Reading a nanobody interface with an acyl carrier protein

The target, an acyl carrier protein from Saccharopolyspora: MTEAIPREIDARLAEFVRSQWRDDSTLVEVGIDSLTAVRIVVGLLPDDDAEIDAARLGGIRTVGQFRQWLRDLLSEQAGVAR

The starting nanobody: EVQLAESGGGLVEPGGSLRLSCAASGRLGIIILMGWGRQAPGKQRELVATIADDGSTYYVDSVKGRFTISRDNAKNTVYLQMNSLKPEDTAVYYCNALPKLPGGTLRLSWGQGTQVTVSS

Computed backbone of the complex, before any changes:
Amino acid sequence: MTEAIPREIDARLAEFVRSQWRDDSTLVEVGIDSLTAVRIVVGLLPDDDAEIDAARLGGIRTVGQFRQWLRDLLSEQAGVAR
Amino acid sequence: EVQLAESGGGLVEPGGSLRLSCAASGRLGIIILMGWGRQAPGKQRELVATIADDGSTYYVDSVKGRFTISRDNAKNTVYLQMNSLKPEDTAVYYCNALPKLPGGTLRLSWGQGTQVTVSS
């Protein structure tokens, strides 16, 4: 696991979440609704076309789960380009 | 699959205005998010503005108050009105769209880009 991916994810989260968070903070409590989550994903995908499995997003409740989902998503999308 | 056609880029003096347009076509369900990103030379693409199917908007701080995003759902077209342009707005501007596909998958598509140059 490289430091670049986790650092980029945290930078994008900080653009939308102005308060401190922990991995056990809920998405509701930090103000990440489903549309905000989608906007964060769009900001993280610099490459051409990508498919996003929104079913996995629906099961995510905490910031830690969301960060892990983003890491998985970026590894899958960037893995073709890496 | 979605095709995106950007237009409206060009060369403009600082303080000037441009209006970008982007029409989406192809196999379209509801497009939940349309928007614009930009990529300046030597930098990563950054999100500029988005507009959802419910009309809600997001702007990056550096363009708030100067850029206005809008969409025409009947035409599947998104617009970016760019006022008070600065040299730091110089970039290739890319349209994006996020249609909902059957089965609940979302498919992010980016256009080919249109050049905006702000220079005296």
């Amino acid at each position: 696991m490289t430091e670049a991916i986790p650092r980029e994810i945290d930078a994008r989260l900080a653009e939308f979440v102005r308060s401190q968070w922990r991995d056990d903070s809920t998405l509701v409590e930090v103000g990440i609704d489903s549309l905000t989550a989608v906007r964060i994903v769009v900001g993280l995908l610099p490459d051409d076309d990508a498919e996003i499995d929104a079913a996995r997003l629906g099961g995510i409740r905490t910031v830690g789960q969301f960060r892990q989902w983003l890491r998985d998503l970026l590894s899958e999308q960037a893995g073709v380009a890496r | 699959e979605v095709q995106l056609a950007e237009s409206g880029g060009g060369l403009v003096e600082p303080g000037g205005s441009l209006r970008l347009s982007c029409a989406a076509s192809g196999r379209l369900g509801i497009i939940i998010l349309m928007g614009w990103g930009r990529q300046a030379p030597g930098k990563q693409r950054e999100l500029v503005a988005t507009i959802a199917d419910d009309g809600s908007t997001y702007y990056v701080d550096s363009v708030k108050g100067r850029f206005t995003i809008s969409r025409d759902n009947a035409k599947n077209t998104v617009y970016l009105q760019m006022n008070s342009l600065k040299p730091e707005d110089t970039a290739v501007y890319y349209c994006n769209a996020l249609p909902k596909l059957p089965g609940g998958t979302l498919r992010l598509s980016w256009g080919q880009g249109t050049q905006v140059t702000v220079s005296s």

The site has a largely hydrophobic helical face, where the target's F16, L35, V38 and V42 surround R39. Beside it runs an acidic stretch, from D47 through a strand spanning D49 to D53. The binder's CDR2 sits against the helices and its CDR3 pairs with the strand. Residues are numbered sequentially along each chain, not by an antibody scheme, and every substitution is in the binder. All structures and changes in binding here are computed, not measured.

1. Q: If the A52F variant were made, would it lose its grip on the target? A: Yes, its predicted grip loosens drastically. In the starting design, A52 of CDR2 rests against the target's L35. With phenylalanine there, no reliable bound arrangement emerges. The likely reason is that a space suited to a methyl group cannot hold a ring. A52 stays.

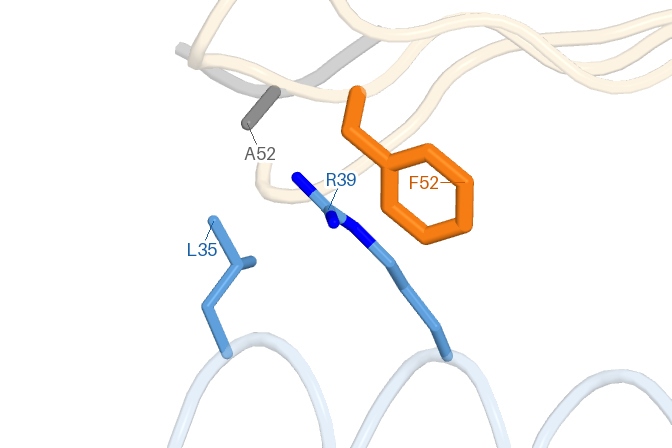
A52F near the target's L35 and R39, with the old side chain gray, the new one orange and target residues blue. Only one of the repeated predictions is pictured each time, with dashes for its possible hydrogen bonds; only those that persist from model to model count as bonds in the text.

2. Q: Would S56N+G104F+T105I+L108I bind any differently from the starting design? A: Yes, more strongly, by prediction. In CDR2, N56 keeps serine's backbone hydrogen bond to the target's R39, adds another bond to it and touches L35. In CDR3, G104 only grazed the target's A54, whereas F104 pairs with its backbone and covers A54 and A55. I105 extends threonine's contact with the target's E51 to D53. I108 keeps leucine's hold on the target's V42, L45 and A50, adding packing with I52 and a backbone bond to D49. Fuller strand pairing and more buried surface plausibly help, though no single substitution can take the credit. All four carry forward.

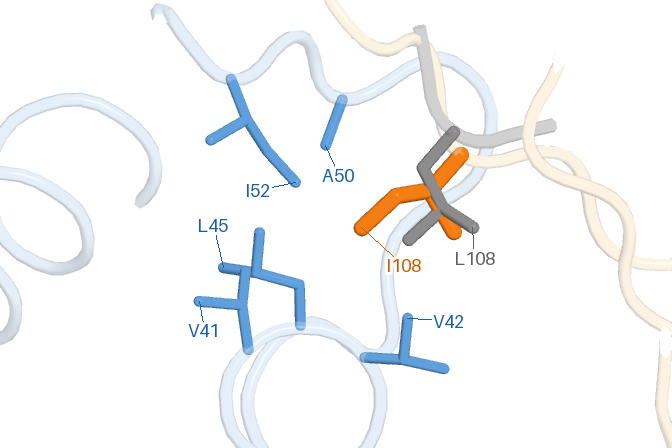
L108I among the target's V41, V42, L45, A50 and I52.

3. Q: Consider L33F+F104S. Does it raise, lower or preserve binding? A: It lowers predicted binding. In CDR1, F33 spreads beyond leucine's contact with the target's R39 to L35 and V38. S104 retains the backbone bond to the target's A54 and still touches A55, but stops packing against A54. Either crowding at 33 or the missing ring at 104 could be responsible, and neither substitution is kept.

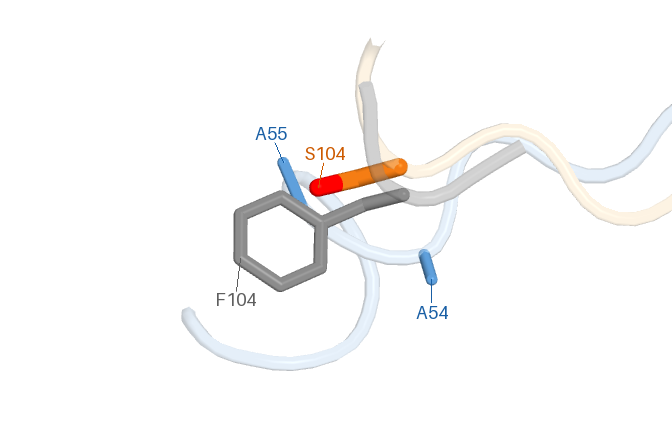
F104S beside the target's A54 and A55.

4. Q: Is the Y58I variant better, worse or the same as the best design so far? A: Worse, in the prediction. Y58 of CDR2 lies against the target's F16 and R39. Isoleucine reaches both too, and the binder's L47 picks up the target's V42, so the contacts alone do not explain the drop. A flat aromatic ring probably suits a phenyl group and an arginine better than a short, branched chain does. Y58 stays.

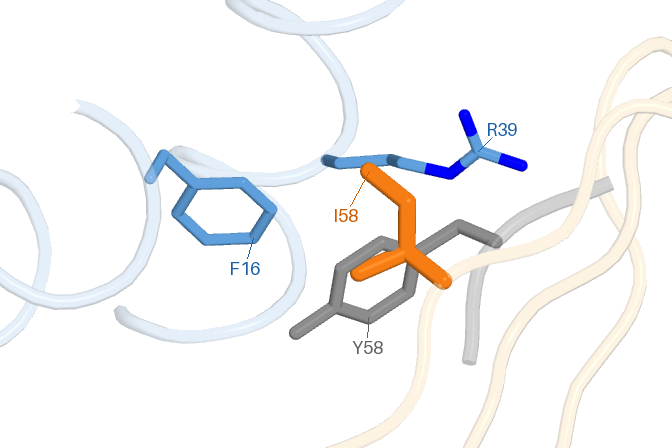
Y58I beside the target's F16 and R39.

5. Q: Would Y58W+S109L be a gain or a loss for binding? A: A predicted gain. W58 offers the target's F16 and R39 a broader ring than tyrosine did. In CDR3, S109 brushed the target's D49, and L109 only brushes D48 and D49. The binder's R107 switches its salt bridge from the target's E51 to D49, its L47 meets V42, and its K64 comes near the like-charged R18. The larger ring is an attractive explanation, but it is not tested alone. Both substitutions carry forward.

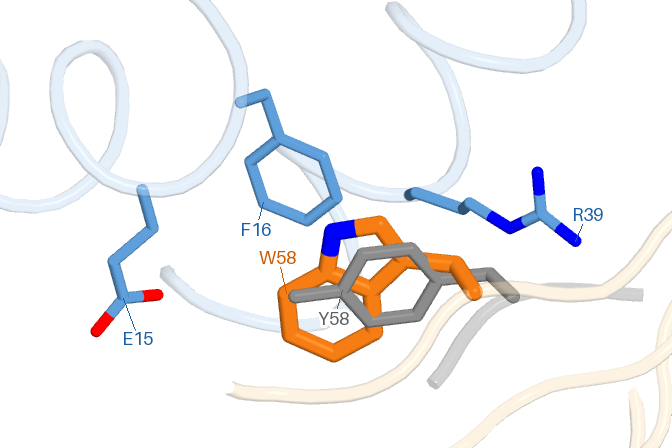
Y58W near the target's E15, F16 and R39.

6. Q: Does T50E+T57Q+W58L+I108E make this a better binder? A: No, it is predicted to be far worse, with no credible complex to inspect. In CDR2, T50 had hydrogen bonded to the target's R39, T57 had grazed it and W58 had covered F16 and R39. I108 had paired with the backbone of the target's D49 and A50. Losing the ring and putting a carboxylate between hydrophobic and acidic target residues at 108 both look costly, but the blame cannot be divided. None is kept.

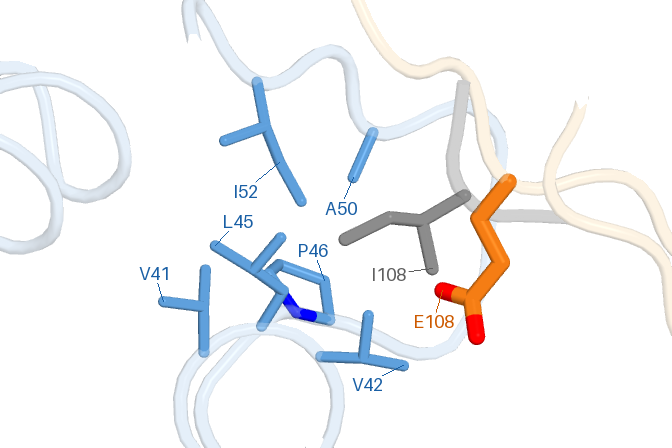
I108E among the target's V41, V42, L45, P46, A50 and I52.

7. Q: If the T57E variant were made, would its grip loosen? A: No, the modelled grip stays about the same. A glutamate near the target's R39 might seem to promise a salt bridge, but E57 makes only the glancing contact that threonine did. This side chain probably lies outside the working interface. T57 stays.

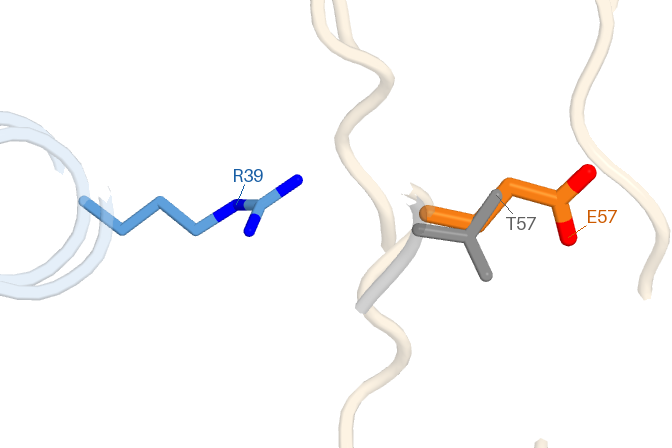
T57E near the target's R39.

8. Q: Would R107H bind any differently from the best design so far? A: No, essentially no differently, as computed. In CDR3, R107 forms a salt bridge with the target's D49 and leans on E51. Histidine hydrogen bonds to D49 and rests against both residues. The exchange appears even, suggesting that a full positive charge is dispensable here. R107 remains.

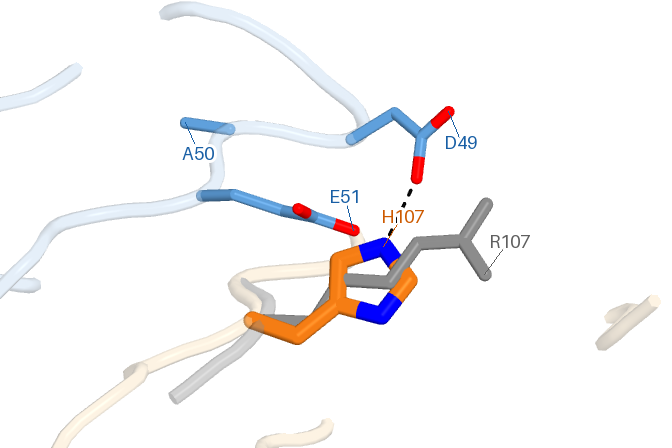
R107H beside the target's D49, A50 and E51.

9. Q: Consider L101K. Does it raise, lower or preserve binding? A: It roughly preserves predicted binding. L101 of CDR3 hardly reaches the target's E51, while lysine forms a salt bridge with it. Exposed ion pairs often earn little because both partners give up water to form them, which may be the case here. L101 stays.

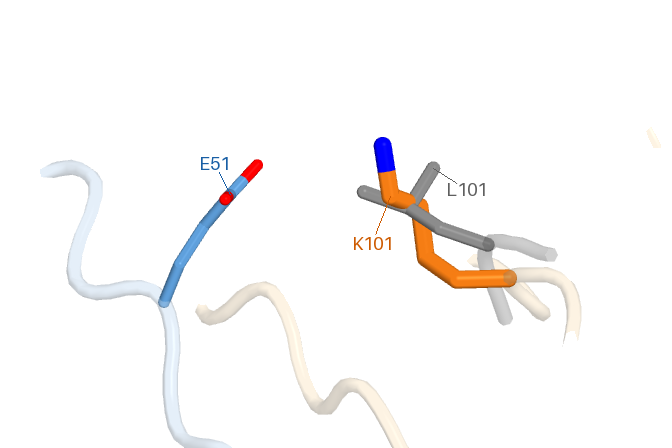
L101K beside the target's E51.

10. Q: Is the I108Y variant better, worse or the same as the best design so far? A: Worse, according to the prediction. Tyrosine packs against the target's V42 and L45 but forfeits isoleucine's backbone bonds to D49 and A50. The binder's L98 also loses the target's V42, and its R107 loses the salt bridge to D49. The bulky ring seems to pry CDR3 off the target's strand. I108 stays.

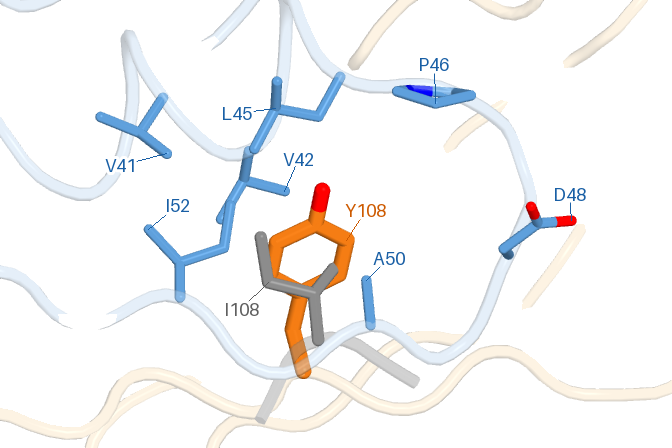
I108Y among the target's V41, V42, L45, P46, D48, A50 and I52.

11. Q: Would T57N+I105L+L106Y+R107E be a gain or a loss? A: A predicted loss. N57, like threonine, just skims the target's R39. L105 keeps the target's D53 but lets go of E51, and Y106 keeps I52 and A54 but gives up V38. E107 loses arginine's salt bridge to the target's D49 and barely reaches A50 and E51. New contacts from the binder's L101 to E51 and F104 to A54 do not compensate. Repulsion from the acidic strand and poorer packing are both plausible causes. All four are dropped.

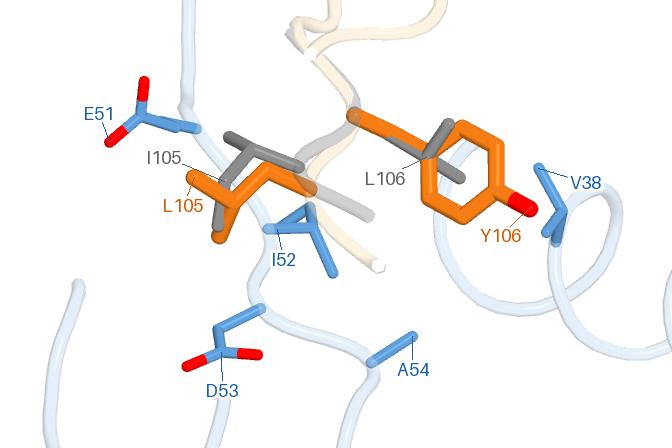
L106Y and I105L beside the target's V38, E51, I52, D53 and A54.

12. Q: Does L98V make this a better binder? A: Yes, the prediction says it does. L98 of CDR3 presses on the target's V42, while the shorter valine only grazes V38 and V42. Elsewhere, the binder's I105 gains the target's I52, and its R107 stops packing against E51. The contacts give no clear explanation, though a smaller side chain may let the loop settle more comfortably. V98 carries forward.

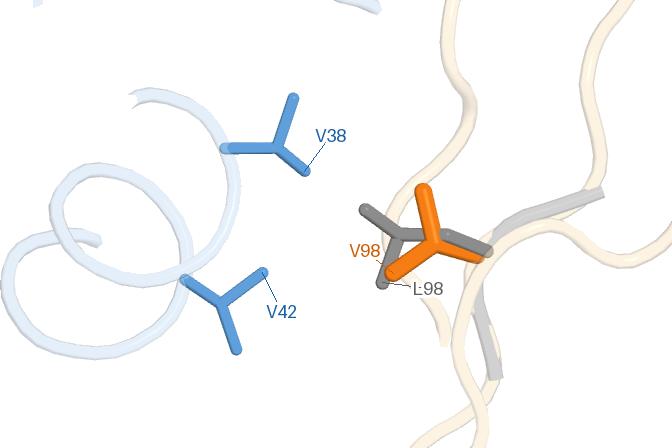
L98V near the target's V38 and V42.

13. Q: If the N56L+L101P+F104I+L109R variant were made, would it lose its grip? A: Yes, the predicted grip loosens greatly. L56 keeps only the backbone bond to the target's R39, losing asparagine's additional bond and its contact with L35. P101 loses leucine's faint touch on the target's E51, while I104 preserves phenylalanine's contacts with A54 and A55. R109 merely skims the target's D49 and A50, where leucine had settled against D49. The binder's R107 swings from the target's D49 to E51, its I105 loses E51, and its V98 gains V38. The lost hydrogen bond and a proline reshaping CDR3 are both suspects. None is kept.

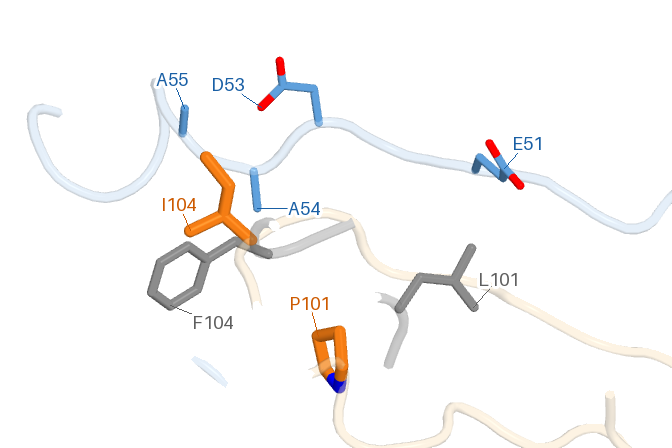
F104I and L101P near the target's E51, D53, A54 and A55.

14. Q: Would A52V+W58F bind any differently from the best design so far? A: Yes, more weakly, by prediction. V52 still touches the target's L35, and F58 still meets F16 and R39. However, the binder's N56 loses the target's L35, and its L47 loses V42. Extra bulk at 52 and a smaller ring at 58 would each fit the earlier results, so either may be at fault. A52 and W58 stay.

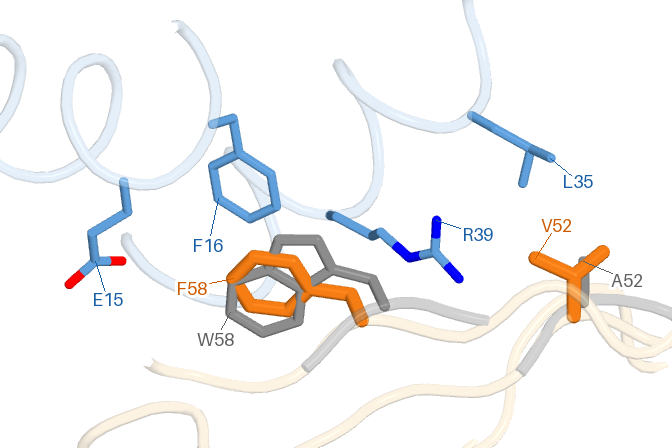
W58F and A52V near the target's E15, F16, L35 and R39.

15. Q: Consider R107K. Does it raise, lower or preserve binding? A: Predicted binding is about preserved. Arginine bridges to the target's D49, whereas lysine lies against D49 and bridges to both it and E51. The binder's I105 meanwhile loses the target's I52. As in design 9, an added ion pair on this edge brings no evident benefit. R107 remains.

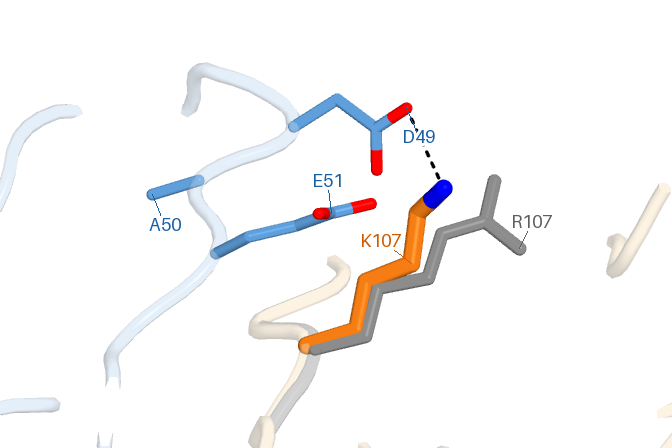
R107K beside the target's D49, A50 and E51.

16. Q: Is the R107H variant, now with V98 present, better, worse or the same as the best design so far? A: Better, in the prediction. Histidine trades the salt bridge to the target's D49 for a hydrogen bond and restores the packing against E51 that disappeared in design 12. The binder's framework also engages the target's D48, through a salt bridge from R45 and a backbone bond from W110. The same substitution was neutral in design 8, when arginine still leaned on E51, so its value seems to depend on how the surrounding loop sits. H107 is kept.

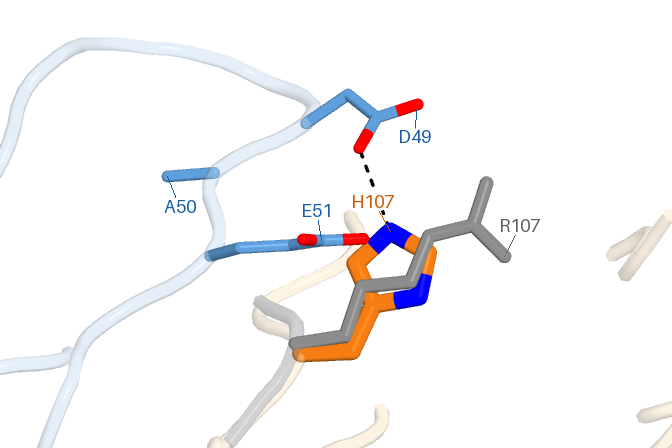
R107H beside the target's D49, A50 and E51.

Design 16 is the best overall, with a confidently modelled interface and far better predicted binding than the start. It carries S56N+Y58W+L98V+G104F+T105I+R107H+L108I+S109L.

Its sequence: EVQLAESGGGLVEPGGSLRLSCAASGRLGIIILMGWGRQAPGKQRELVATIADDGNTWYVDSVKGRFTISRDNAKNTVYLQMNSLKPEDTAVYYCNAVPKLPGFILHILWGQGTQVTVSS

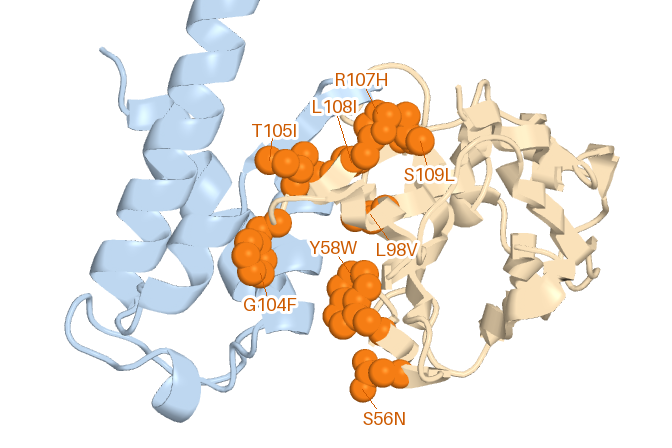
The whole final complex, with the target pale blue, the binder pale orange and side chains that differ from the start as orange spheres.

What does this target want? On the helical face, the predictions favor surrounding its R39 with hydrogen bond partners, the binder's T50 and N56, alongside L33 and a broad aromatic ring at 58 that also covers the target's F16. They favor a very small residue at binder position 52, against the target's L35, and valine over leucine at 98.

Along the target's strand, they favor backbone pairing from binder positions 104, 106, 108 and 110, supported by hydrophobic side chains. Aliphatic L106 and I108 suit the target's V38, V42 and I52, though the benefits of F104, I105 and L109 are seen only in combinations. Position 107 accepts arginine or lysine and does best as histidine alongside V98.

The predictions argue against a ring at binder position 52, tyrosine at 108 and giving up the ring at 58. Glutamate at 107 or 108 also looks risky, although each appears only with other substitutions. Added charges at 57 and 101 bring no predicted gain, so even on this acidic target, close fit and intact backbone pairing appear to matter more than extra salt bridges.